The target is the molecular chaperone DnaJ from Bacillaceae, possibly a single domain of it.

Target sequence: MGICRDCFDGKIYDEHHQQYENLDREIIRLTEVSHFSYEEAFKRAIRLYPAVKNCPECNGTGKIGD

Starting antibody Fv, numbered sequentially along each chain: VH: QVQLQQPGSELVRPGASVKLSCKASGYDVDPYAMHWVKQRPGQGLEWIGNIDLEDGDANYNEKFKRKATLTVDTSSNTAYMELSSLTSEDSAVYFCTVYGPYYWGQGTSVTVSS VL: DVVMTQTPLSLPVSLGDQASISCRSSQSFLPRLGLISLHWYLQKPGQSPKLLIYKIKIRFSGVPDRFSGSGSGTDFTLKISRVEAEDLGVYFCSQKLHSLTTFGGGTKLEIK

Folding the sequences together gives this model.
Amino acid sequence: MGICRDCFDGKIYDEHHQQYENLDREIIRLTEVSHFSYEEAFKRAIRLYPAVKNCPECNGTGKIGD
Amino acid sequence: QVQLQQPGSELVRPGASVKLSCKASGYDVDPYAMHWVKQRPGQGLEWIGNIDLEDGDANYNEKFKRKATLTVDTSSNTAYMELSSLTSEDSAVYFCTVYGPYYWGQGTSVTVSS
Amino acid sequence: DVVMTQTPLSLPVSLGDQASISCRSSQSFLPRLGLISLHWYLQKPGQSPKLLIYKIKIRFSGVPDRFSGSGSGTDFTLKISRVEAEDLGVYFCSQKLHSLTTFGGGTKLEIK
């Protein structure tokens, strides 16, 4: 049972979502202006702009070996 | 559609300084920071640093901390990079970029002529 | 200090060939999320770089589907399924980690 390398804790970007550009720009802002790590920025940004979907490789679990 | 306007060229003497501008316009989503990138002829790209377009907080690549100074005029949405103590190694094209960097200006060609 | 190593430095092709360009990160402490800022650019002669692929594998607006990106960890690949004349130029990867952006050294895609 390992960490899924195709996603972020079971989630991937949904680039067709209407909020995708806002999510992308917020992650950029948090990392460049507020100096958050990408992990911290992602967690914060998806709370505002949930333009994500379950990773098909791990079926949303974030783990491989199921 | 964002546009980044840069002057086309600057001719400067060794030892002098030059101040390059980059004006952002036409964007739907506000850029948060302006990045600067150097490209010497026939060479790759070097990231110089970025500057927060709202408060002027700048971050620099260590290699450029003594060469470049980034500033911003928030009223005109224009970022500036001043290059000091110019030598022939500073002859390059200097690009500004936004959105991490998704969009690029056309670049300013700086020629340091002895 | 993150170093991005691109190979090959020059890639001679015939039109219609498949092309594959590699980018390797020297990062030894990369968190998984830091690698999502890996992007690919094409710079045509006399022009500024143009974004092709961002976040490893997402095509930027207007980029043809013959361009694809893949990879994980420290190893990333840009593929062009059928090279066209408009695809010639220098390809760069970039990565932002710990607020520092670094670029690969470039790969020149050129006609044999």

Nothing here has been tested in the laboratory; all structures and effects on binding are a model's predictions.

Round 1 changes light-chain K to I at position 55 and I to Y at position 58, both in CDR-L2. There is reason to expect much weaker binding than in the starting design, which remains the baseline. Light-chain K55 normally lies against target Y13 and forms a salt bridge with target D24, while light-chain I58 touches target E15. The variant cannot be placed reliably on the target. Isoleucine cannot pair with an acid, which may contribute.

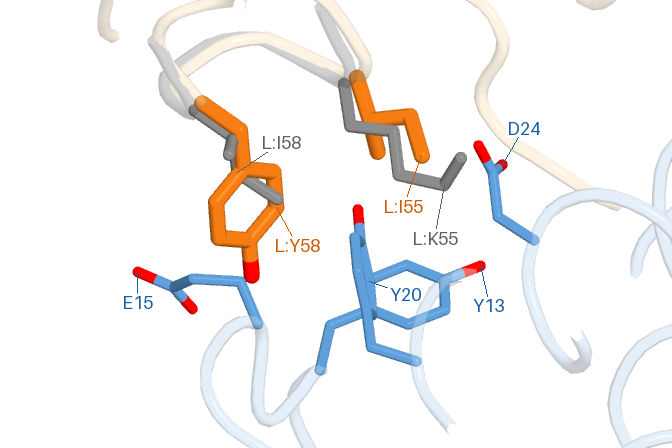
Light-chain K to I at 55 and I to Y at 58, overlaid on the earlier pose near target Y13, E15 and D24, with old side chains gray, new ones orange and target residues blue. Only one of the repeated predictions is pictured each time, with dashes for its possible hydrogen bonds; a bond that most other predictions lack is treated as absent in the text.

Round 2 changes light-chain R to Y at position 32 and G to I at position 34, in CDR-L1. The complex is predicted to bind more tightly and becomes the baseline. The arginine only grazes the target, and the glycine makes no lasting contact. Tyrosine now rests on target I3 and F8, while isoleucine nestles among target C7, F8, I12, Y13 and F42, its backbone hydrogen bonding to Y13. Light-chain L33 also gains a backbone hydrogen bond with target R5. Covering this nonpolar patch plausibly explains the gain.

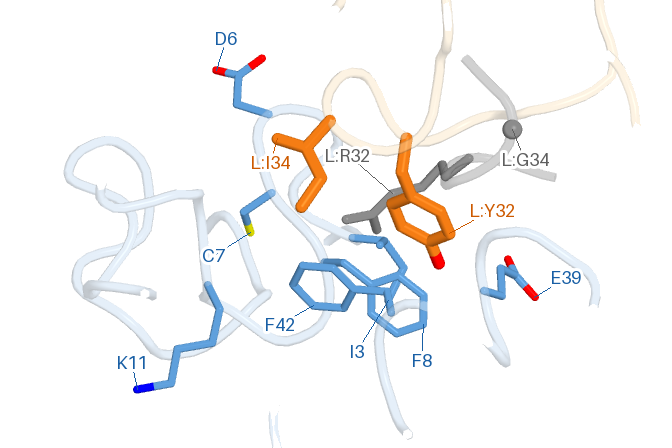
Light-chain R to Y at 32 and G to I at 34, with target I3, C7, F8 and F42.

Round 3 pairs heavy-chain N to Q at position 50 with light-chain L to V at position 33. The predicted effect is negligible, so the baseline stays. The longer glutamine hydrogen bonds to the backbone of target E32, but light-chain K96 loses its packing there. Valine keeps the bond to target R5, as expected of a backbone interaction.

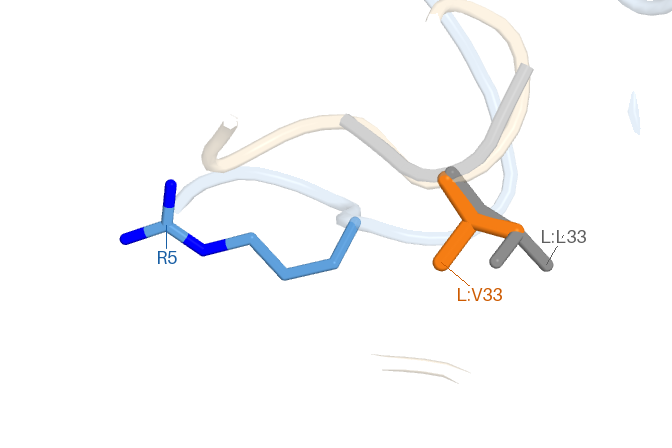
Light-chain L to V at 33, beside target R5.

Round 4 changes heavy-chain H to R at position 35 and light-chain H to T at position 98. The variant looks like a far worse binder in the model and is dropped. Arginine replaces the CDR-H1 histidine's hydrogen bond to target E32 with a salt bridge, and threonine gives up faint contacts with target T31 and Y38. These contacts do not explain so large a loss.

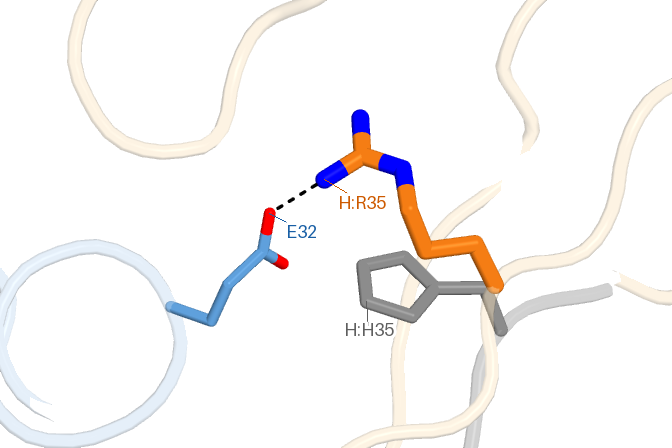
Heavy-chain H to R at 35, beside target E32.

Round 5 changes light-chain P to E at position 31 and S to M at position 37. Binding is expected to strengthen, and both changes enter the baseline. Where proline merely brushes target R5, glutamate forms a salt bridge. Methionine gives up serine's hydrogen bond to target Y38 but still lies against it, and light-chain K55 gains a hydrogen bond to target Y20. Charge pairing and a larger nonpolar side chain could both help.

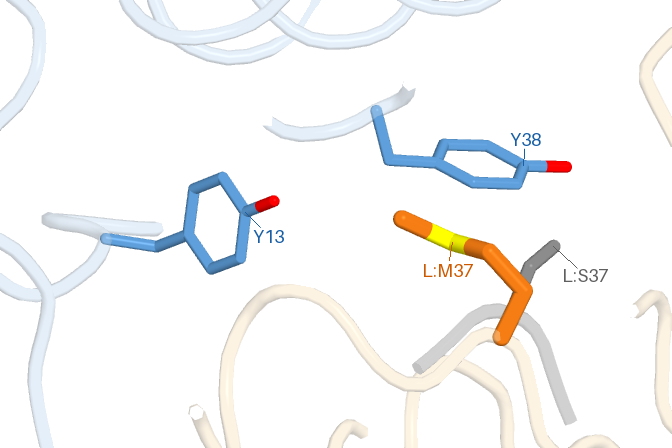
Light-chain S to M at 37, with target Y13 and Y38.

Round 6 changes heavy-chain G to R at position 100 and Y to F at position 102, in CDR-H3. The modelled complex binds far less tightly, and the baseline stands. Arginine gains a salt bridge with target D24, but phenylalanine loses the tyrosine's hydrogen bond to D24 and its packing on target D24 and I28. Heavy-chain Y99 also leaves target R25. The missing hydroxyl, the bulk replacing glycine, or both may unsettle the loop.

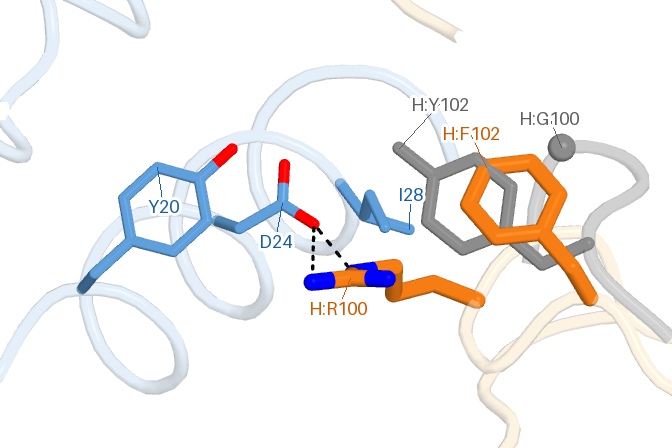
Heavy-chain G to R at 100 and Y to F at 102, with the old binder overlaid on the new pose near target Y20, D24 and I28.

Round 7 changes heavy-chain H to Y at position 35 and D to Y at position 52. The prediction is unfavorable, and neither is kept. Like the residues they replace, the first tyrosine hydrogen bonds to target E32 and the second touches target V33. Light-chain K55 loses its bond to target Y20, but packing grows elsewhere, so the cause is unclear.

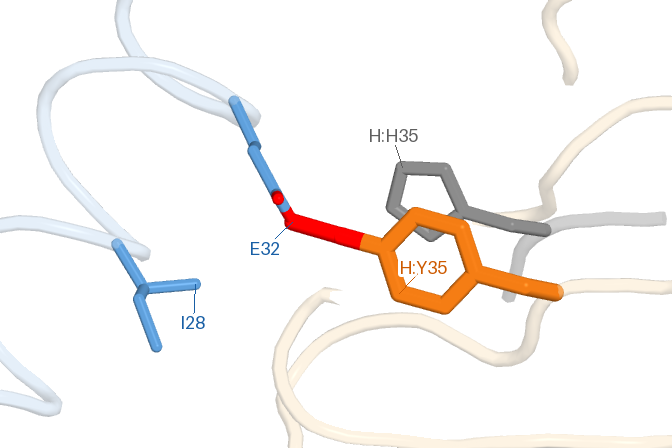
Heavy-chain H to Y at 35, with target I28 and E32.

Round 8 combines heavy-chain N to R at position 59 with light-chain L to I at position 35. This looks like a worse binder in the model and is set aside. Arginine turns a faint contact with target H35 into a hydrogen bond. Leucine spans target Y38, E39 and F42, however, and isoleucine, branching nearer the backbone, misses F42. The salt bridge to target R5 also disappears, and these losses may outweigh the new bond.

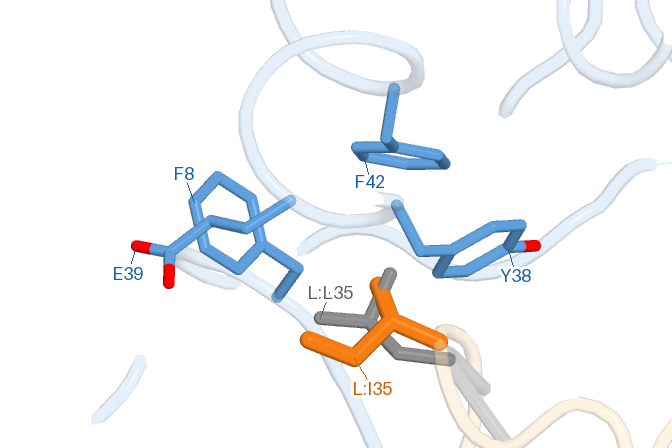
Light-chain L to I at 35, with target F8, Y38, E39 and F42.

Round 9 changes heavy-chain Y to N at position 99 and Y to D at position 102. There is reason to expect weaker binding, so both tyrosines stay. Asparagine trades packing on target R25 for a hydrogen bond to target E32, while aspartate loses hold of target D24 and I28. Small polar groups probably cannot cover this helix as the rings do, and D24 may repel another acid.

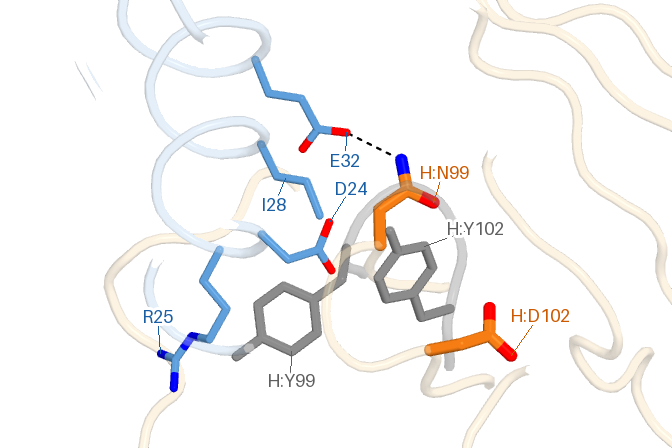
Heavy-chain Y to N at 99 and Y to D at 102, with target D24, R25, I28 and E32.

Round 10 joins heavy-chain Y to D at position 102 with light-chain K to R at position 55. The complex is computed to bind far less tightly and is discarded. Aspartate again makes no lasting contact. Arginine keeps the salt bridge with target D24 but hydrogen bonds to target Y13 instead of Y20. The larger loss than in round 9 hints that arginine is an imperfect substitute, though it is not tested alone.

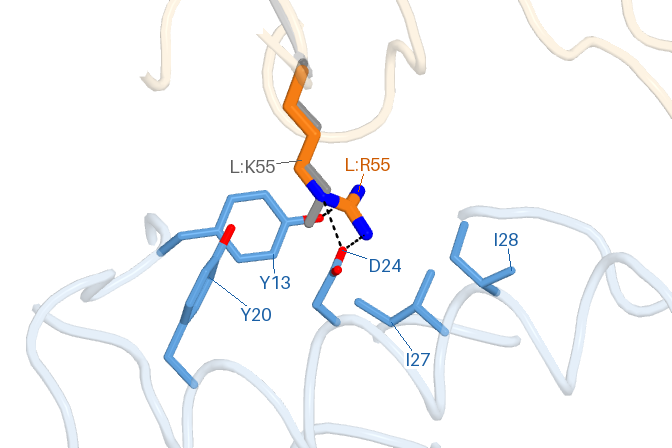
Light-chain K to R at 55, with target Y13, Y20 and D24.

Round 11 changes light-chain L to H at position 33 and K to W at position 55. The prediction is strongly unfavorable, leaving the baseline in place. Histidine keeps the backbone bond to target R5 and adds a hydrogen bond to target D6. Tryptophan reaches target I27 and hydrogen bonds to target D24, but the salt bridge and the bond to target Y20 vanish. Extra contacts apparently cannot replace the lysine's charge and fit.

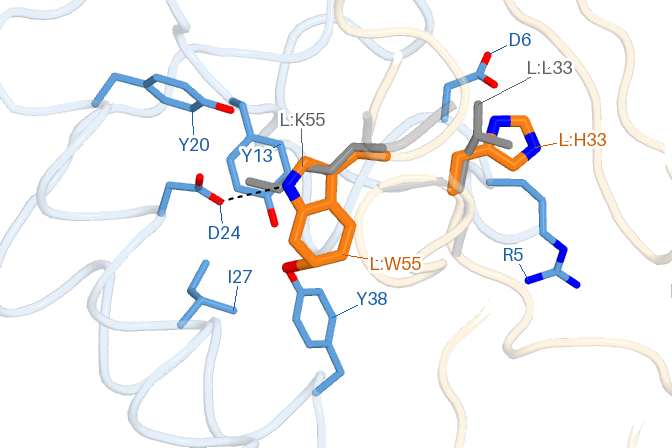
Light-chain L to H at 33 and K to W at 55, with target R5, D6, Y13, D24 and I27.

Round 12 changes light-chain Y to E at position 54 and K to S at position 55. The variant looks like a much worse binder in the model and is dropped. In the baseline, the framework tyrosine rests on target Y20 and hydrogen bonds to it, while the lysine engages target Y13, Y20 and D24. Without them no dependable binding arrangement emerges, perhaps because a ring and a positive charge are lost together.

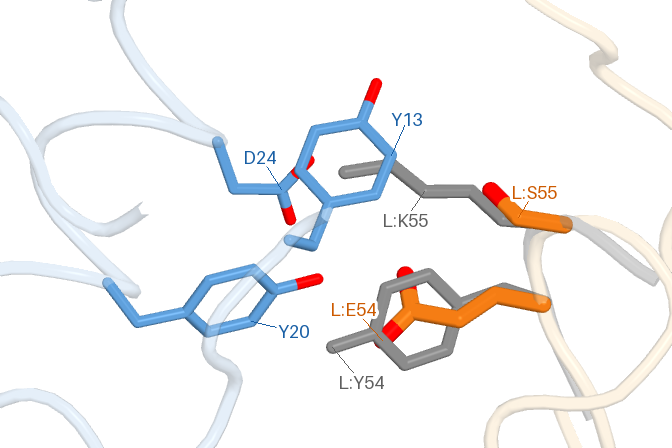
Light-chain Y to E at 54 and K to S at 55, overlaid on the earlier pose near target Y13, Y20 and D24.

Round 13 changes heavy-chain Y to S at position 99 and light-chain L to N at position 35. Binding is expected to weaken, and the baseline holds. Serine leaves target R25 and only skims target I28. Asparagine retains target Y38 but loses E39 and F42. Both changes remove nonpolar surface, a likely reason for the decline.

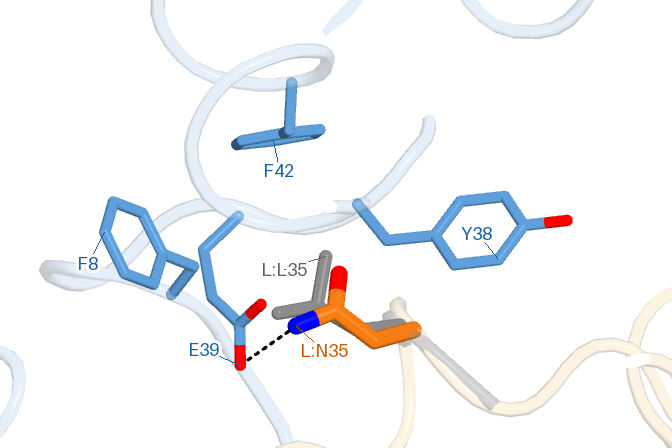
Light-chain L to N at 35, with target F8, Y38, E39 and F42.

Round 14 changes heavy-chain Y to L at position 102 and light-chain Y to F at position 32. The predicted complex binds far less tightly, so neither is kept. Phenylalanine preserves the packing on target I3 and F8, whereas leucine loses the hydrogen bond to target D24 and the contact with target I28. Suspicion therefore falls on heavy-chain 102.

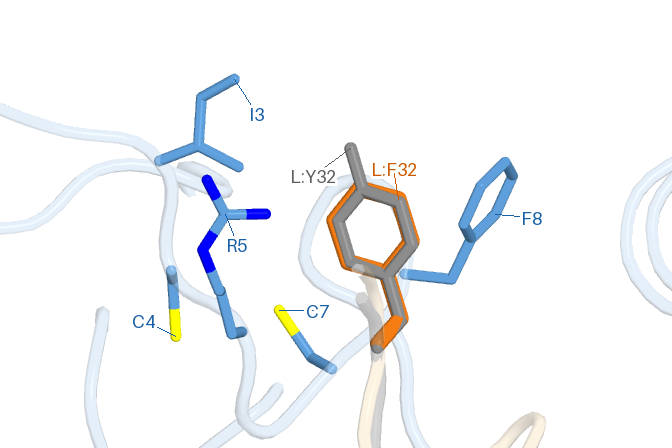
Light-chain Y to F at 32, with target I3 and F8.

Round 15 changes light-chain L to Q at position 30 and L to F at position 35. The prediction is favorable, and this becomes the baseline. Glutamine, replacing a leucine with no lasting contact, just reaches target Y38. Phenylalanine keeps target Y38, E39 and F42 and adds F8. Together with rounds 8 and 13, this suggests that the aromatic patch rewards a large nonpolar side chain, although glutamine may contribute.

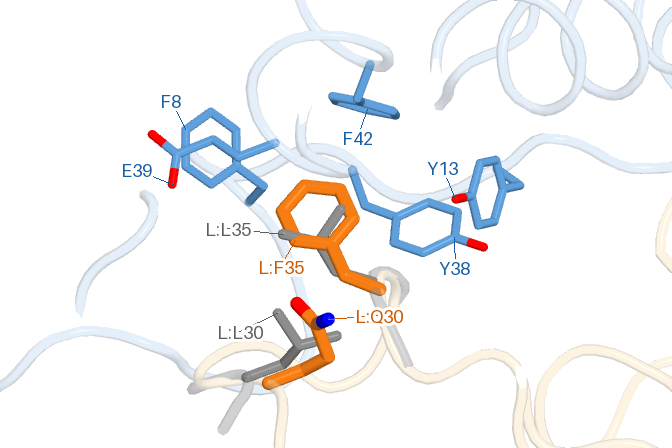
Light-chain L to Q at 30 and L to F at 35, with target F8, Y38, E39 and F42.

Round 16 changes light-chain L to K at position 33 and S to L at position 99. In the model the variant looks neither better nor worse, and it is not adopted. Lysine preserves the backbone bond to target R5 and the packing on target D6. The new CDR-L3 leucine reaches only the edge of target H35, so the interface scarcely changes.

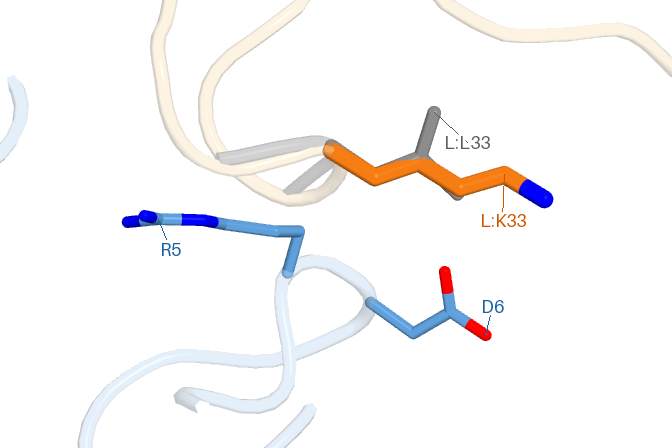
Light-chain L to K at 33, with target R5 and D6.

Round 17 changes heavy-chain D to T at position 28 and P to L at position 31. Binding is expected to stay about the same, and the baseline is retained. Neither CDR-H1 position holds a contact with the target before or after.

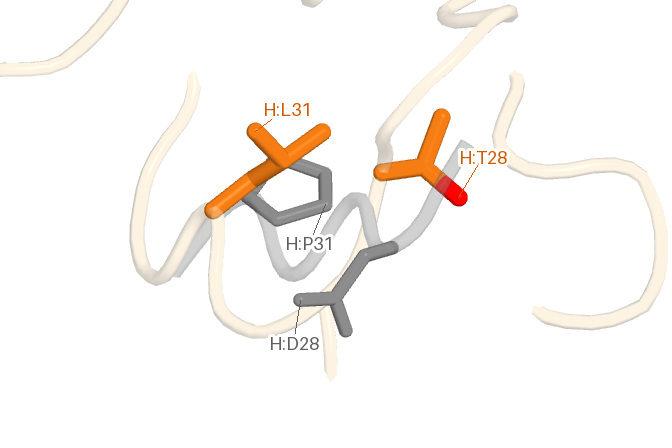
Heavy-chain D to T at 28 and P to L at 31, with the old binder overlaid on the new pose and no target residue near enough to draw.

Round 18 combines heavy-chain Y to G at position 32 with light-chain L to K at position 33. The complex is predicted to bind about as tightly as the baseline, which stays. Lysine behaves as in round 16. Glycine surrenders the tyrosine's packing on target R25 and R29, but heavy-chain V29 and Y102 pick up R25, perhaps compensating.

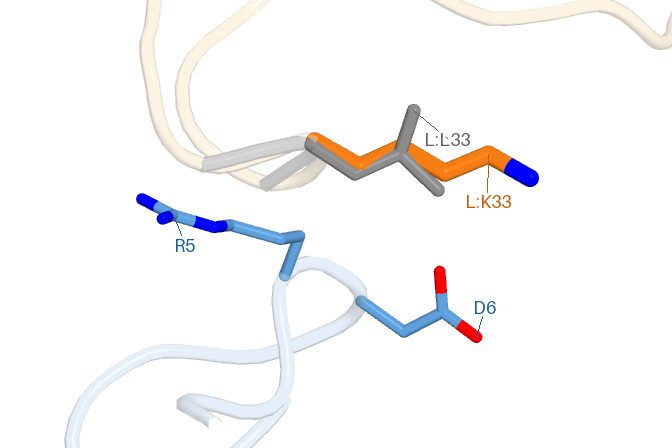
Light-chain L to K at 33, beside target R5 and D6.

The best design is the round 15 variant, which carries the CDR-L1 changes from rounds 2, 5 and 15. It has a confidently modelled interface and is predicted to bind far better than the start.

Final sequence: VH: QVQLQQPGSELVRPGASVKLSCKASGYDVDPYAMHWVKQRPGQGLEWIGNIDLEDGDANYNEKFKRKATLTVDTSSNTAYMELSSLTSEDSAVYFCTVYGPYYWGQGTSVTVSS VL: DVVMTQTPLSLPVSLGDQASISCRSSQSFQEYLIFIMLHWYLQKPGQSPKLLIYKIKIRFSGVPDRFSGSGSGTDFTLKISRVEAEDLGVYFCSQKLHSLTTFGGGTKLEIK

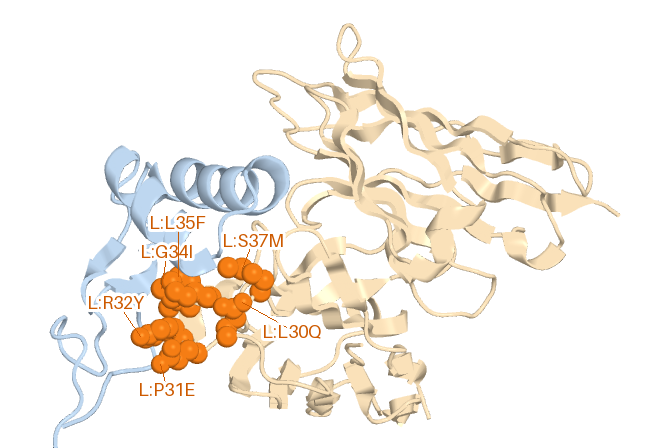
The final complex, with the target pale blue, the binder pale orange and side chains that differ from the start as orange spheres.

Because the changes come in pairs, individual preferences remain inferences. The predictions favor covering the target's nonpolar patch around I3, F8, Y38 and F42 with light-chain Y32, I34, F35 and M37, and placing an acid at light-chain 31 opposite target R5. Light-chain 33 bonds through its backbone and tolerates valine or lysine.

Along the target's helix, they favor light-chain Y54 against target Y20, and both light-chain K55 and heavy-chain Y102 against target D24; every variant replacing one of these fares worse. They also favor a ring at heavy-chain 99 over target R25 and I28, and heavy-chain H35 and light-chain K96 beside target E32. They disfavor small polar residues at heavy-chain 99 or light-chain 35, larger ones at heavy-chain 35, and giving up an established contact to gain a new hydrogen bond or salt bridge at target D24.